Swapping residues in a nanobody against a GIY-YIG protein

The target was a GIY-YIG domain-containing protein from Alphaproteobacteria.

Target sequence: MVPRDASIAVYIMTNKPYGTLYIGVTSRFEARLVEHREKQLKGFTQRHGLTRLVWYETHADMTVAIHREKRLKEWPRQWKINLIERDNPRWDDLYDQVMNWTPVPRQF

Starting nanobody, numbered sequentially along the chain: QLQLVESGGGLVQAGGSLRLSCTASGSRLIYGWFRQGPGKEREFVAVIGWSGTRTYYVDSVKGRFTISRDNAKNTLYLQMNSLKSEDTAVYYCAAPRMGSNSFAYWGKGTRVTVSS

Modelled complex:
Amino acid sequence: MVPRDASIAVYIMTNKPYGTLYIGVTSRFEARLVEHREKQLKGFTQRHGLTRLVWYETHADMTVAIHREKRLKEWPRQWKINLIERDNPRWDDLYDQVMNWTPVPRQF
Amino acid sequence: QLQLVESGGGLVQAGGSLRLSCTASGSRLIYGWFRQGPGKEREFVAVIGWSGTRTYYVDSVKGRFTISRDNAKNTLYLQMNSLKSEDTAVYYCAAPRMGSNSFAYWGKGTRVTVSS
């Protein structure tokens, strides 16, 4: 069995651009995204259909990631929106980039 | 804006080895190495996913070059073995914008010269 990539990340899920925001942290980023996408996690994200990944930040240390996630949760909503739009101004779903990227290099 | 800084270039004899590094100012899911030889267009060399387990290489370097990353240091590496004169180039590290597979952020490059 080829192991899945183990990854520590802080991430933001939503249902639509400018929609409901959920901030999470995990040591199993790819697996957690599958769980969100397939609605296997009962609770807030399942009830609100929050399956679109719109921002993430990878970390090497889970303690640092947990601290970061707690800080982001305290932010005003507009600051969270600004954070998303800095790198993802179109609110694209980043799921495929994380899960299924197969780069075909652009011809130079 | 993501900043990328390459290092480790230099002069090396054919058959030798060299390790390039690239330090990024933030984390990204995907990084790549590209190169531009004298009088040539820039070409793809290698790309790596965030965990380091998914990698792709241009055919001319397969088996000789190894891309790797250290997520704790936000650092990308290119181990170049069995170097040939045709590997002489300026090597660039690069990363795409989030949500895109097109590389948008580029370092200034590091020069590798392979002498015979």
């Amino acid at each position: 069995m080829v192991p899945r990539d183990a990854s520590i990340a802080v991430y933001i899920m939503t249902n639509k651009p400018y929609g409901t925001l959920y901030i999470g942290v995990t040591s199993r980023f790819e697996a957690r995204l599958v769980e969100h996408r397939e609605k296997q996690l009962k609770g807030f994200t399942q009830r609100h259909g929050l399956t679109r990944l719109v921002w993430y930040e990878t970390h090497a240390d889970m303690t640092v990631a947990i601290h970061r996630e707690k800080r982001l949760k305290e932010w005003p909503r507009q600051w969270k929106i600004n954070l998303i739009e800095r790198d993802n101004p179109r609110w694209d779903d980043l799921y495929d980039q994380v899960m299924n990227w197969t780069p075909v290099p652009r011809q130079f | 804006q993501l900043q990328l800084v390459e290092s480790g270039g230099g002069l090396v004899q054919a058959g030798g080895s060299l390790r390039l590094s690239c330090t990024a100012s933030g984390s990204r899911l995907i990084y790549g190495w590209f190169r531009q030889g004298p009088g040539k267009e820039r070409e793809f060399v290698a790309v790596i996913g965030w965990s380091g387990t998914r990698t792709y290489y241009v055919d001319s370097v397969k088996g000789r070059f190894t891309i790797s990353r250290d997520n704790a240091k936000n650092t990308l590496y290119l181990q170049m073995n069995s170097l040939k004169s045709e590997d002489t180039a300026v090597y660039y590290c690069a990363a795409p914008r989030m949500g895109s597979n097109s590389f948008a952020y580029w370092g200034k490059g590091t020069r590798v010269t392979v002498s015979s």

All structures and effects on binding were computed, not measured, and came from scoring predicted interfaces.

1. L29A+I30Y improved predicted binding over the starting nanobody, which had no reliable placement on the target. With these swaps in CDR1, the first binding loop, Ala29 made a backbone hydrogen bond to target Tyr56 and sat against target Gln97 and Val98, while Tyr30 met target Trp101. A smaller residue at 29 may have let the backbone approach, although neither swap was tested alone. This design became the template, the running best on which further swaps were made.

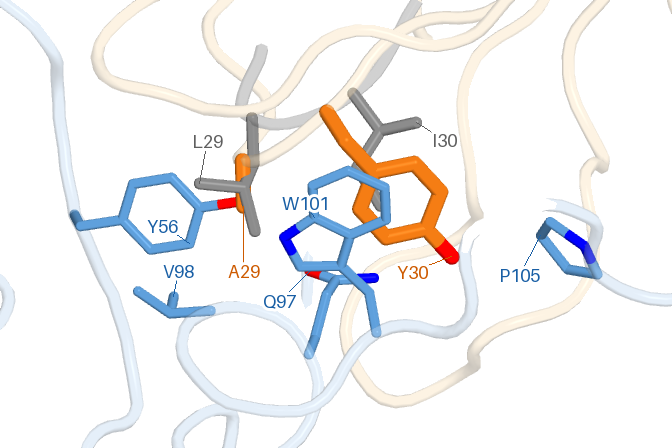
L29A+I30Y is shown near target Tyr56, Gln97, Val98 and Trp101, with old side chains gray, new ones orange and target residues blue. These views use one predicted model apiece and draw its polar contacts as dashes; the text follows the consensus of the predictions, so the two can differ.

2. V47W+I48W+W50D, in and beside CDR2, scored far below the template. Binder Val47 had rested on target Trp101 and Pro103, Ile48 had grazed that tryptophan, and Trp50 had covered target Ser7, Ala9, Phe29, Tyr56 and Thr58. The new design could not be placed reliably. Two added indole rings may have crowded the loop, and aspartate was probably a poor match for a partly aromatic patch.

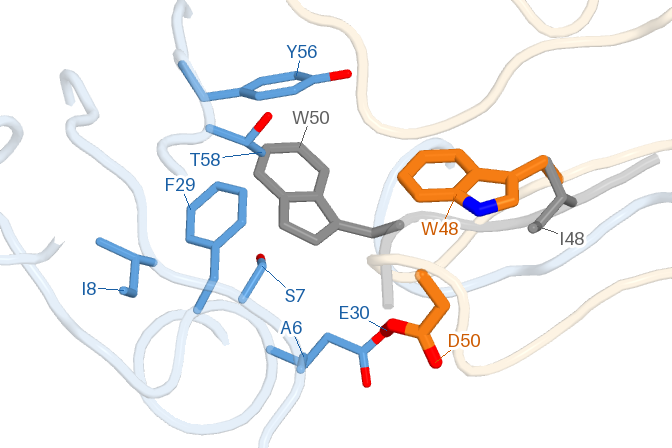
W50D and I48W are shown with target Ser7, Phe29, Glu30, Tyr56 and Thr58.

3. W50S+R54F+P96Y was predicted to be strongly deleterious. Besides removing the ring of binder Trp50, it replaced Arg54, which had leaned on target Trp101, and Pro96 in CDR3, which had touched target Gln97. No dependable complex emerged. Serine seemed too small to cover what tryptophan had, though either new aromatic residue could also have interfered.

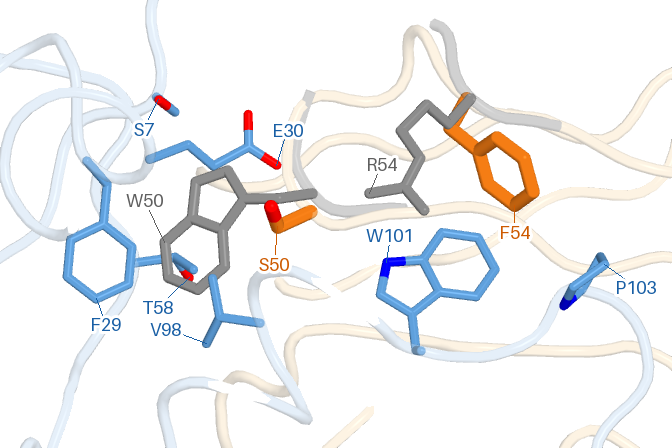
W50S and R54F are overlaid on the template's pose, near target Phe29, Thr58, Trp101 and Pro103.

4. R28F+Y30I+W50F was superior by the score and became the template. The nanobody shifted, and Phe50 kept most of tryptophan's partners while exchanging target Ala9 for Glu30 and Val98. The restored Ile30 lay against target Gln97 and Trp101, whereas Phe28, like the arginine before it, only brushed target Tyr56. Binder Phe44 and Val47 now reached target Phe108, and binder Arg54 left target Trp101. A smaller ring at 50 may have allowed this reseating, but the three swaps shared the credit.

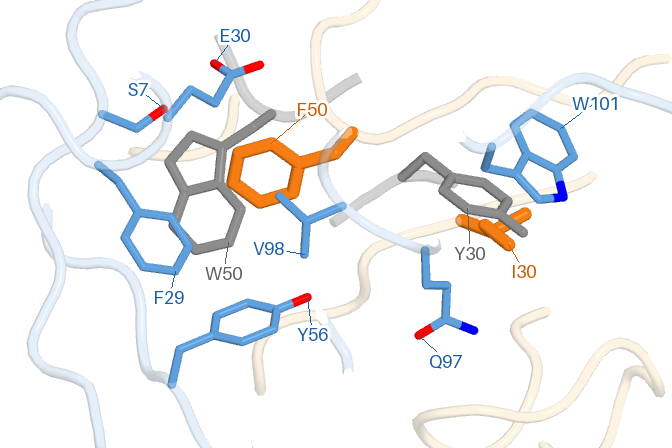
W50F and Y30I appear among target Phe29, Glu30, Tyr56, Gln97, Val98 and Trp101.

5. With P96A+R97P, predicted binding was greatly reduced. Both original CDR3 residues had only skimmed target Gln97, so lost contacts hardly explained why the design had no credible binding mode. Proline restricts backbone rotation, and moving it along by one position may have reshaped the loop unfavorably in this template.

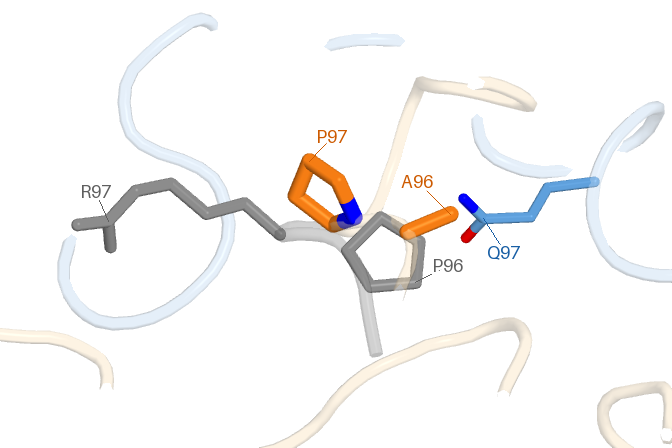
P96A+R97P is drawn beside target Gln97.

6. Y31M+T53R+N101D was far inferior by the score. Binder position 31 had no lasting target contact before or after, while Arg53 gained a salt bridge to target Glu30. Binder Asn101 had packed against target Gln107, but Asp101 only grazed that residue and target Trp101. Binder Phe50 also lost target Tyr56, although Arg54 picked up target Pro103. A new charge pair was thus no guarantee of a better design.

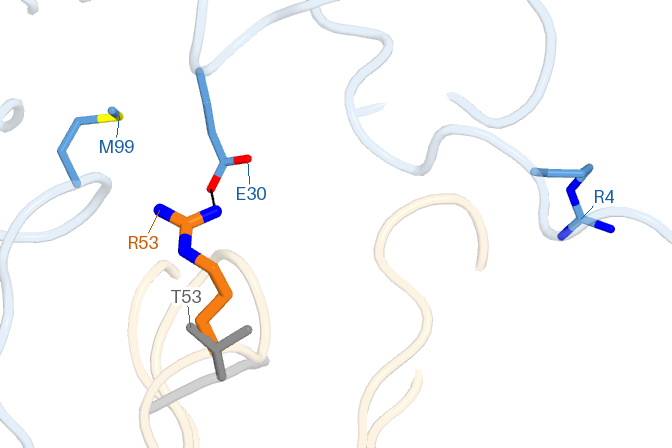
T53R is shown with target Arg4, Glu30 and Met99.

7. T53R+P96A+N101D also scored far below the template, and its position on the target was uncertain. Of the replaced binder residues, Thr53 had been free of steady contacts, Pro96 had brushed target Gln97 and Asn101 had lain against target Gln107. Because binder Tyr31 was intact here, the poor results with T53R+N101D could not be blamed on Y31M alone.

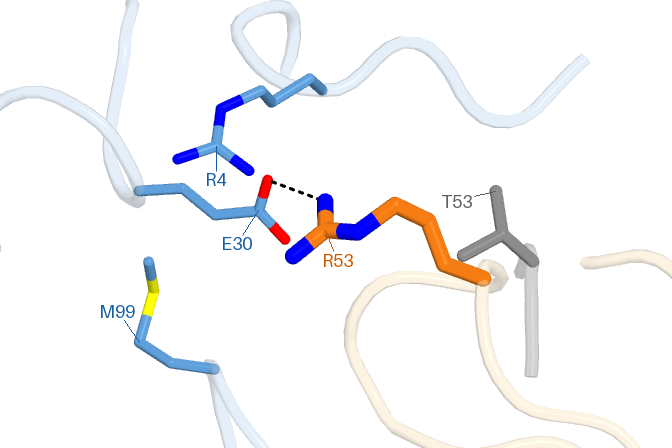
Target Arg4, Glu30 and Met99 are drawn around T53R.

8. I30V+S51T+P96G sharply reduced predicted binding. Binder Ile30 had fitted against target Gln97 and Trp101, while Ser51 and Pro96 had made glancing contact with target Glu30 and Gln97, respectively. The design found no convincing placement. Valine offers less packing surface than isoleucine and glycine loosens a backbone, so these modest-looking swaps may have cost both fit and rigidity.

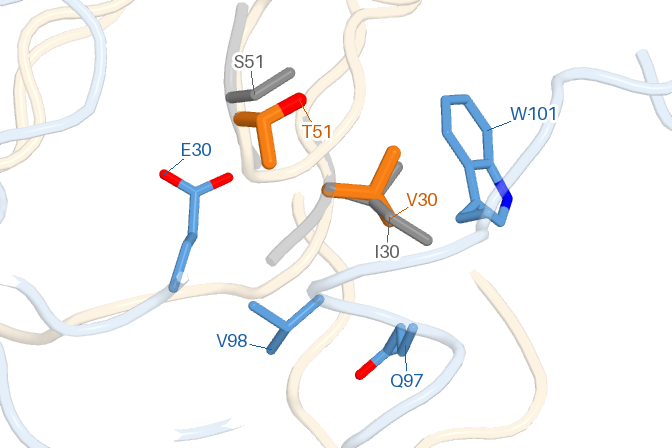
I30V and S51T are laid onto the template's pose beside target Glu30, Gln97, Val98 and Trp101.

9. F50I+Y56F+R97Y was predicted to be highly deleterious. Ile50 kept part of the phenylalanine's patch but lost target Ser7 and Val98, suggesting that a branched chain covered it less well than a flat ring. Binder Phe56 touched target Trp101 and Pro103, where tyrosine had touched Pro103 and Pro105. Tyr97 gained a backbone hydrogen bond to target Gln97, but binder Phe44 and Val47 both let go of target Phe108, which met binder Trp106 instead.

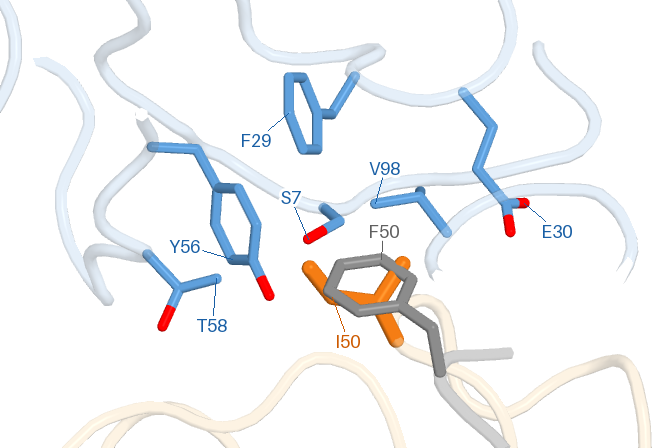
F50I is shown among target Ser7, Phe29, Glu30, Tyr56, Thr58 and Val98.

10. T53R+R97P scored above the template and replaced it. Arg53 lightly touched target Arg4 and Asp5, without the salt bridge of design 6, and Pro97 skimmed target Asp87 as well as Gln97. Binder Ala29 lost target Val98. These contacts did not explain the gain, though proline may have steadied CDR3. Both swaps had appeared in much poorer designs, so their partners evidently mattered.

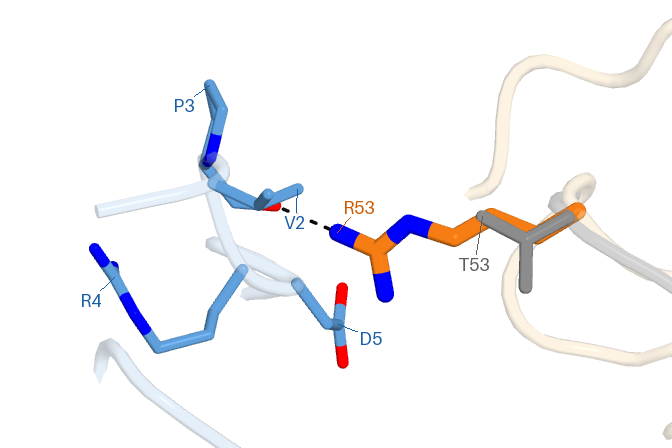
T53R appears beside target Val2, Pro3, Arg4 and Asp5.

11. A29N+I30T+V47W was far inferior to the new template by the score. Binder Ala29 had bonded through its backbone to target Tyr56, Ile30 and Val47 had both pressed on target Trp101, and Val47 had also met target Phe108. No trustworthy complex remained. More polar side chains in CDR1 and a bulky ring at 47 plausibly disrupted this close, largely hydrophobic fit.

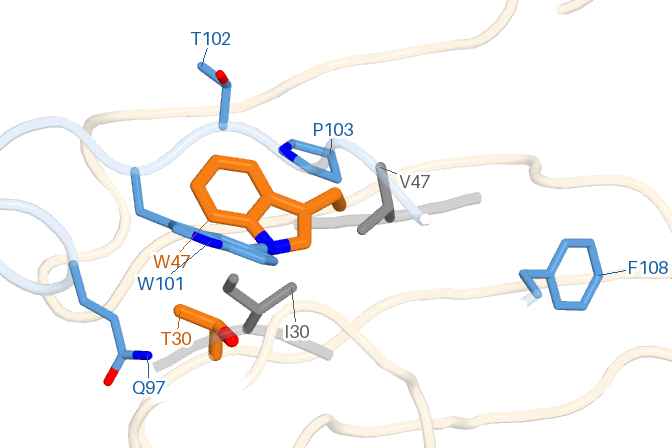
V47W and I30T are shown with target Gln97, Trp101, Pro103 and Phe108.

12. Predicted binding was much reduced by A29L+R53L. Leu29 touched target Tyr56, Gln97 and Val98 but lacked alanine's backbone hydrogen bond, and Leu53 set a nonpolar side chain against charged target Asp5. Despite some gains elsewhere, binder Ser27, Ile30 and Phe44 lost their packing against target Tyr56, Gln97 and Phe108, respectively. Leucine may have propped CDR1 away from the target, consistent with design 1.

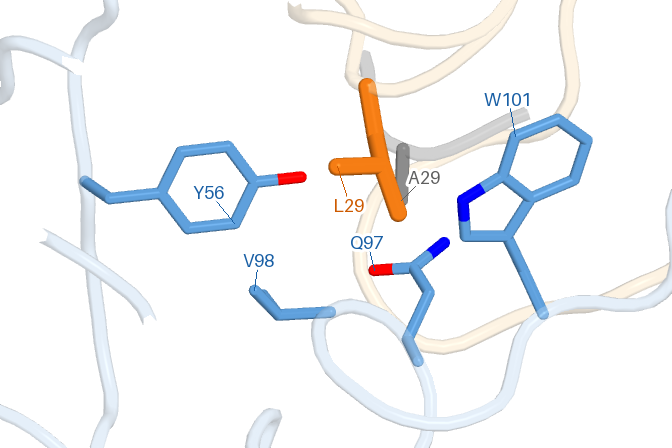
A29L is drawn with target Tyr56, Gln97, Val98 and Trp101.

13. P96A+N101D+S102D, all in CDR3, was predicted to be beneficial and was carried forward as the template. Ala96 gained a faint contact with target Gln97, Asp101 still grazed target Trp101 but no longer Gln107, and position 102 stayed without a steady partner. The clearer changes were indirect: binder Pro97 gained a backbone hydrogen bond to target Gln97 and Ala29 recovered target Val98, while Phe50 lost target Tyr56. The loop may have settled better, since the pair of swaps from design 5 was now tolerated.

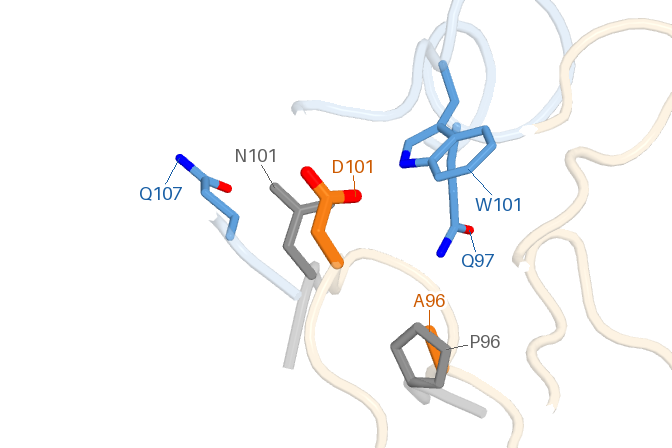
N101D and P96A are shown near target Gln97, Trp101 and Gln107.

14. A29L+P97T scored far below that template. Both replaced binder residues had made backbone hydrogen bonds, Ala29 to target Tyr56 and Pro97 to target Gln97, and the design could not be positioned with confidence. Side chains can govern such bonds indirectly, here perhaps through extra bulk at 29 or lost stiffness at 97.

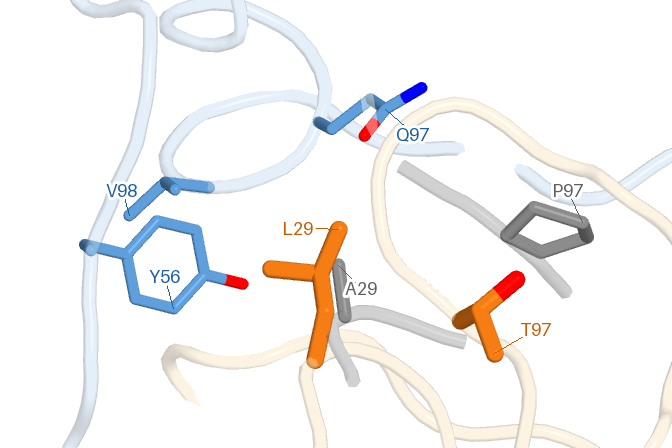
A29L+P97T appears with target Tyr56, Gln97 and Val98.

15. By the score, I30V+P97R+D101N was greatly inferior. Val30 kept isoleucine's partners, Arg97 retained the backbone bond to target Gln97, and Asn101 added hydrogen bonds to target Trp101 and Gln107. The visible loss was binder Met98 parting from target Trp55. The contacts did not account for so large a drop, a warning against judging a design by its hydrogen bonds.

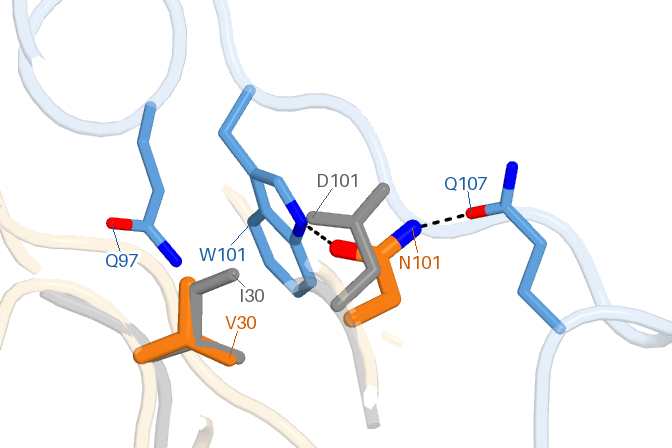
I30V and D101N are drawn beside target Gln97, Trp101 and Gln107.

16. S27Y+G99Q was predicted to be severely deleterious. Binder Ser27 had nestled against Tyr56 and Glu57 on a target strand, hydrogen bonding to both the backbone and side chain of target Thr58. Binder Gly99 had bonded through its backbone to target Gln97. Larger residues probably could not fit these close approaches, and no reliable arrangement was found.

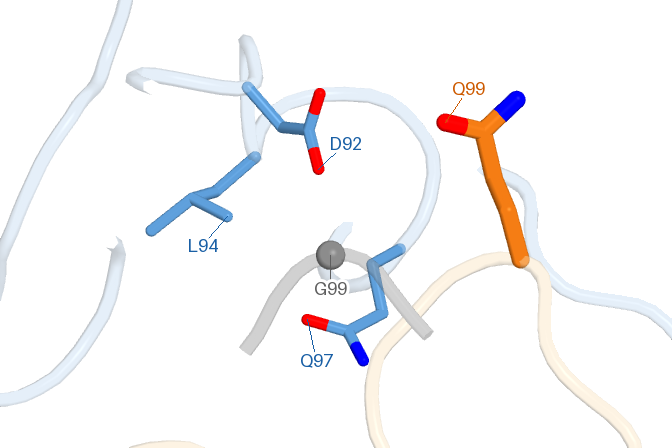
G99Q is superimposed on the template's pose, near target Asp92, Leu94 and Gln97.

17. G49P+P97L left predicted binding greatly reduced and the complex poorly defined. Binder Gly49 had only brushed target Trp101, whereas Pro97 had supplied a backbone bond to target Gln97. Backbone shape was a plausible cause, since proline cannot adopt many conformations open to glycine, and leucine would have relaxed CDR3.

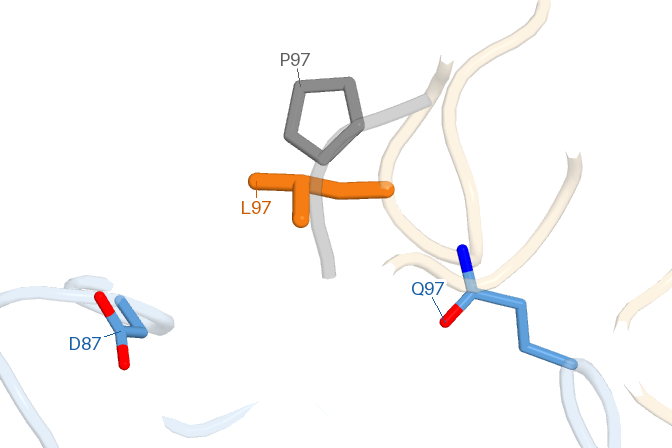
P97L is placed on the template's pose beside target Asp87 and Gln97.

18. I30N+S51A+R54L scored far below the template, with no dependable placement. Binder Arg54 had hydrogen bonded to the backbone of target Met99, Asn100 and Trp101, which a leucine side chain cannot do. Asparagine also replaced the hydrophobic residue lying on target Gln97 and Trp101. Either loss seemed likelier to matter than that of Ser51, which had merely grazed target Glu30.

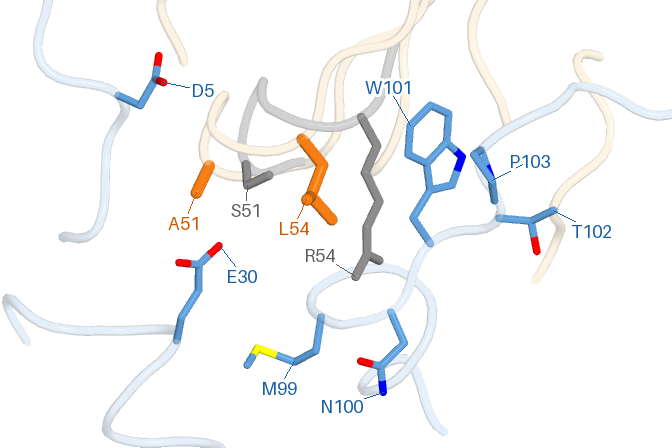
R54L and S51A are shown with target Glu30, Met99, Asn100 and Trp101.

Design 13 was the best overall. It carried R28F+L29A+W50F+T53R+P96A+R97P+N101D+S102D, scored far above the starting nanobody and had a confidently predicted interface.

Final sequence: QLQLVESGGGLVQAGGSLRLSCTASGSFAIYGWFRQGPGKEREFVAVIGFSGRRTYYVDSVKGRFTISRDNAKNTLYLQMNSLKSEDTAVYYCAAAPMGSDDFAYWGKGTRVTVSS

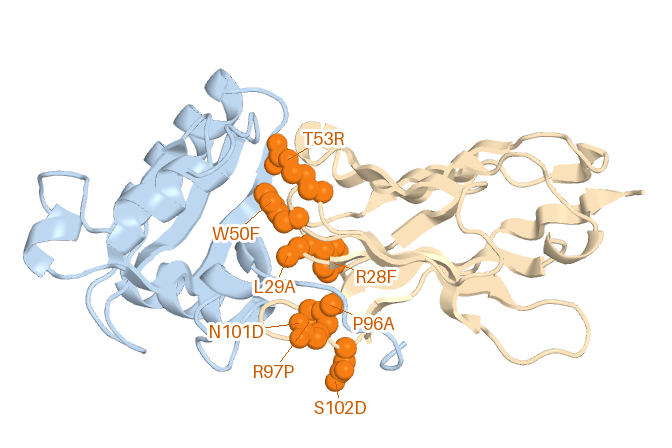
The whole final complex is shown with the target pale blue, the binder pale orange and side chains that differ from the start as orange spheres.

Against this target, the predictions favored small residues where the binder came closest: Ser27 and Ala29 along the target strand from Tyr56 to Thr58, and Gly99 beside target Gln97. Binder Pro97, Gly99 and Ser100 all held that glutamine through backbone hydrogen bonds. Further polar anchors came from binder Arg54, bonding to the target backbone from Met99 to Trp101, and from framework Asn71 and Asn74 at target Thr58.

For packing, they favored an aromatic ring at binder position 50, phenylalanine in the best design, against target Phe29 and its neighbors. Binder Ile30, Phe44, Val47 and Tyr56 supplied hydrophobic surface for the target's tail from Trp101 to Phe108, and binder Met98 lay against target Trp55, Tyr56 and Leu94.

The predictions disfavored designs with more bulk at binder positions 27, 29, 47 or 99, a smaller or polar aliphatic residue at 30, no ring at 50, or no arginine at 54. Because swaps always came in groups, these preferences remained inferences. Binder Arg53, Ala96, Pro97 and Asp101 were favored only in certain combinations, making them safest to keep together.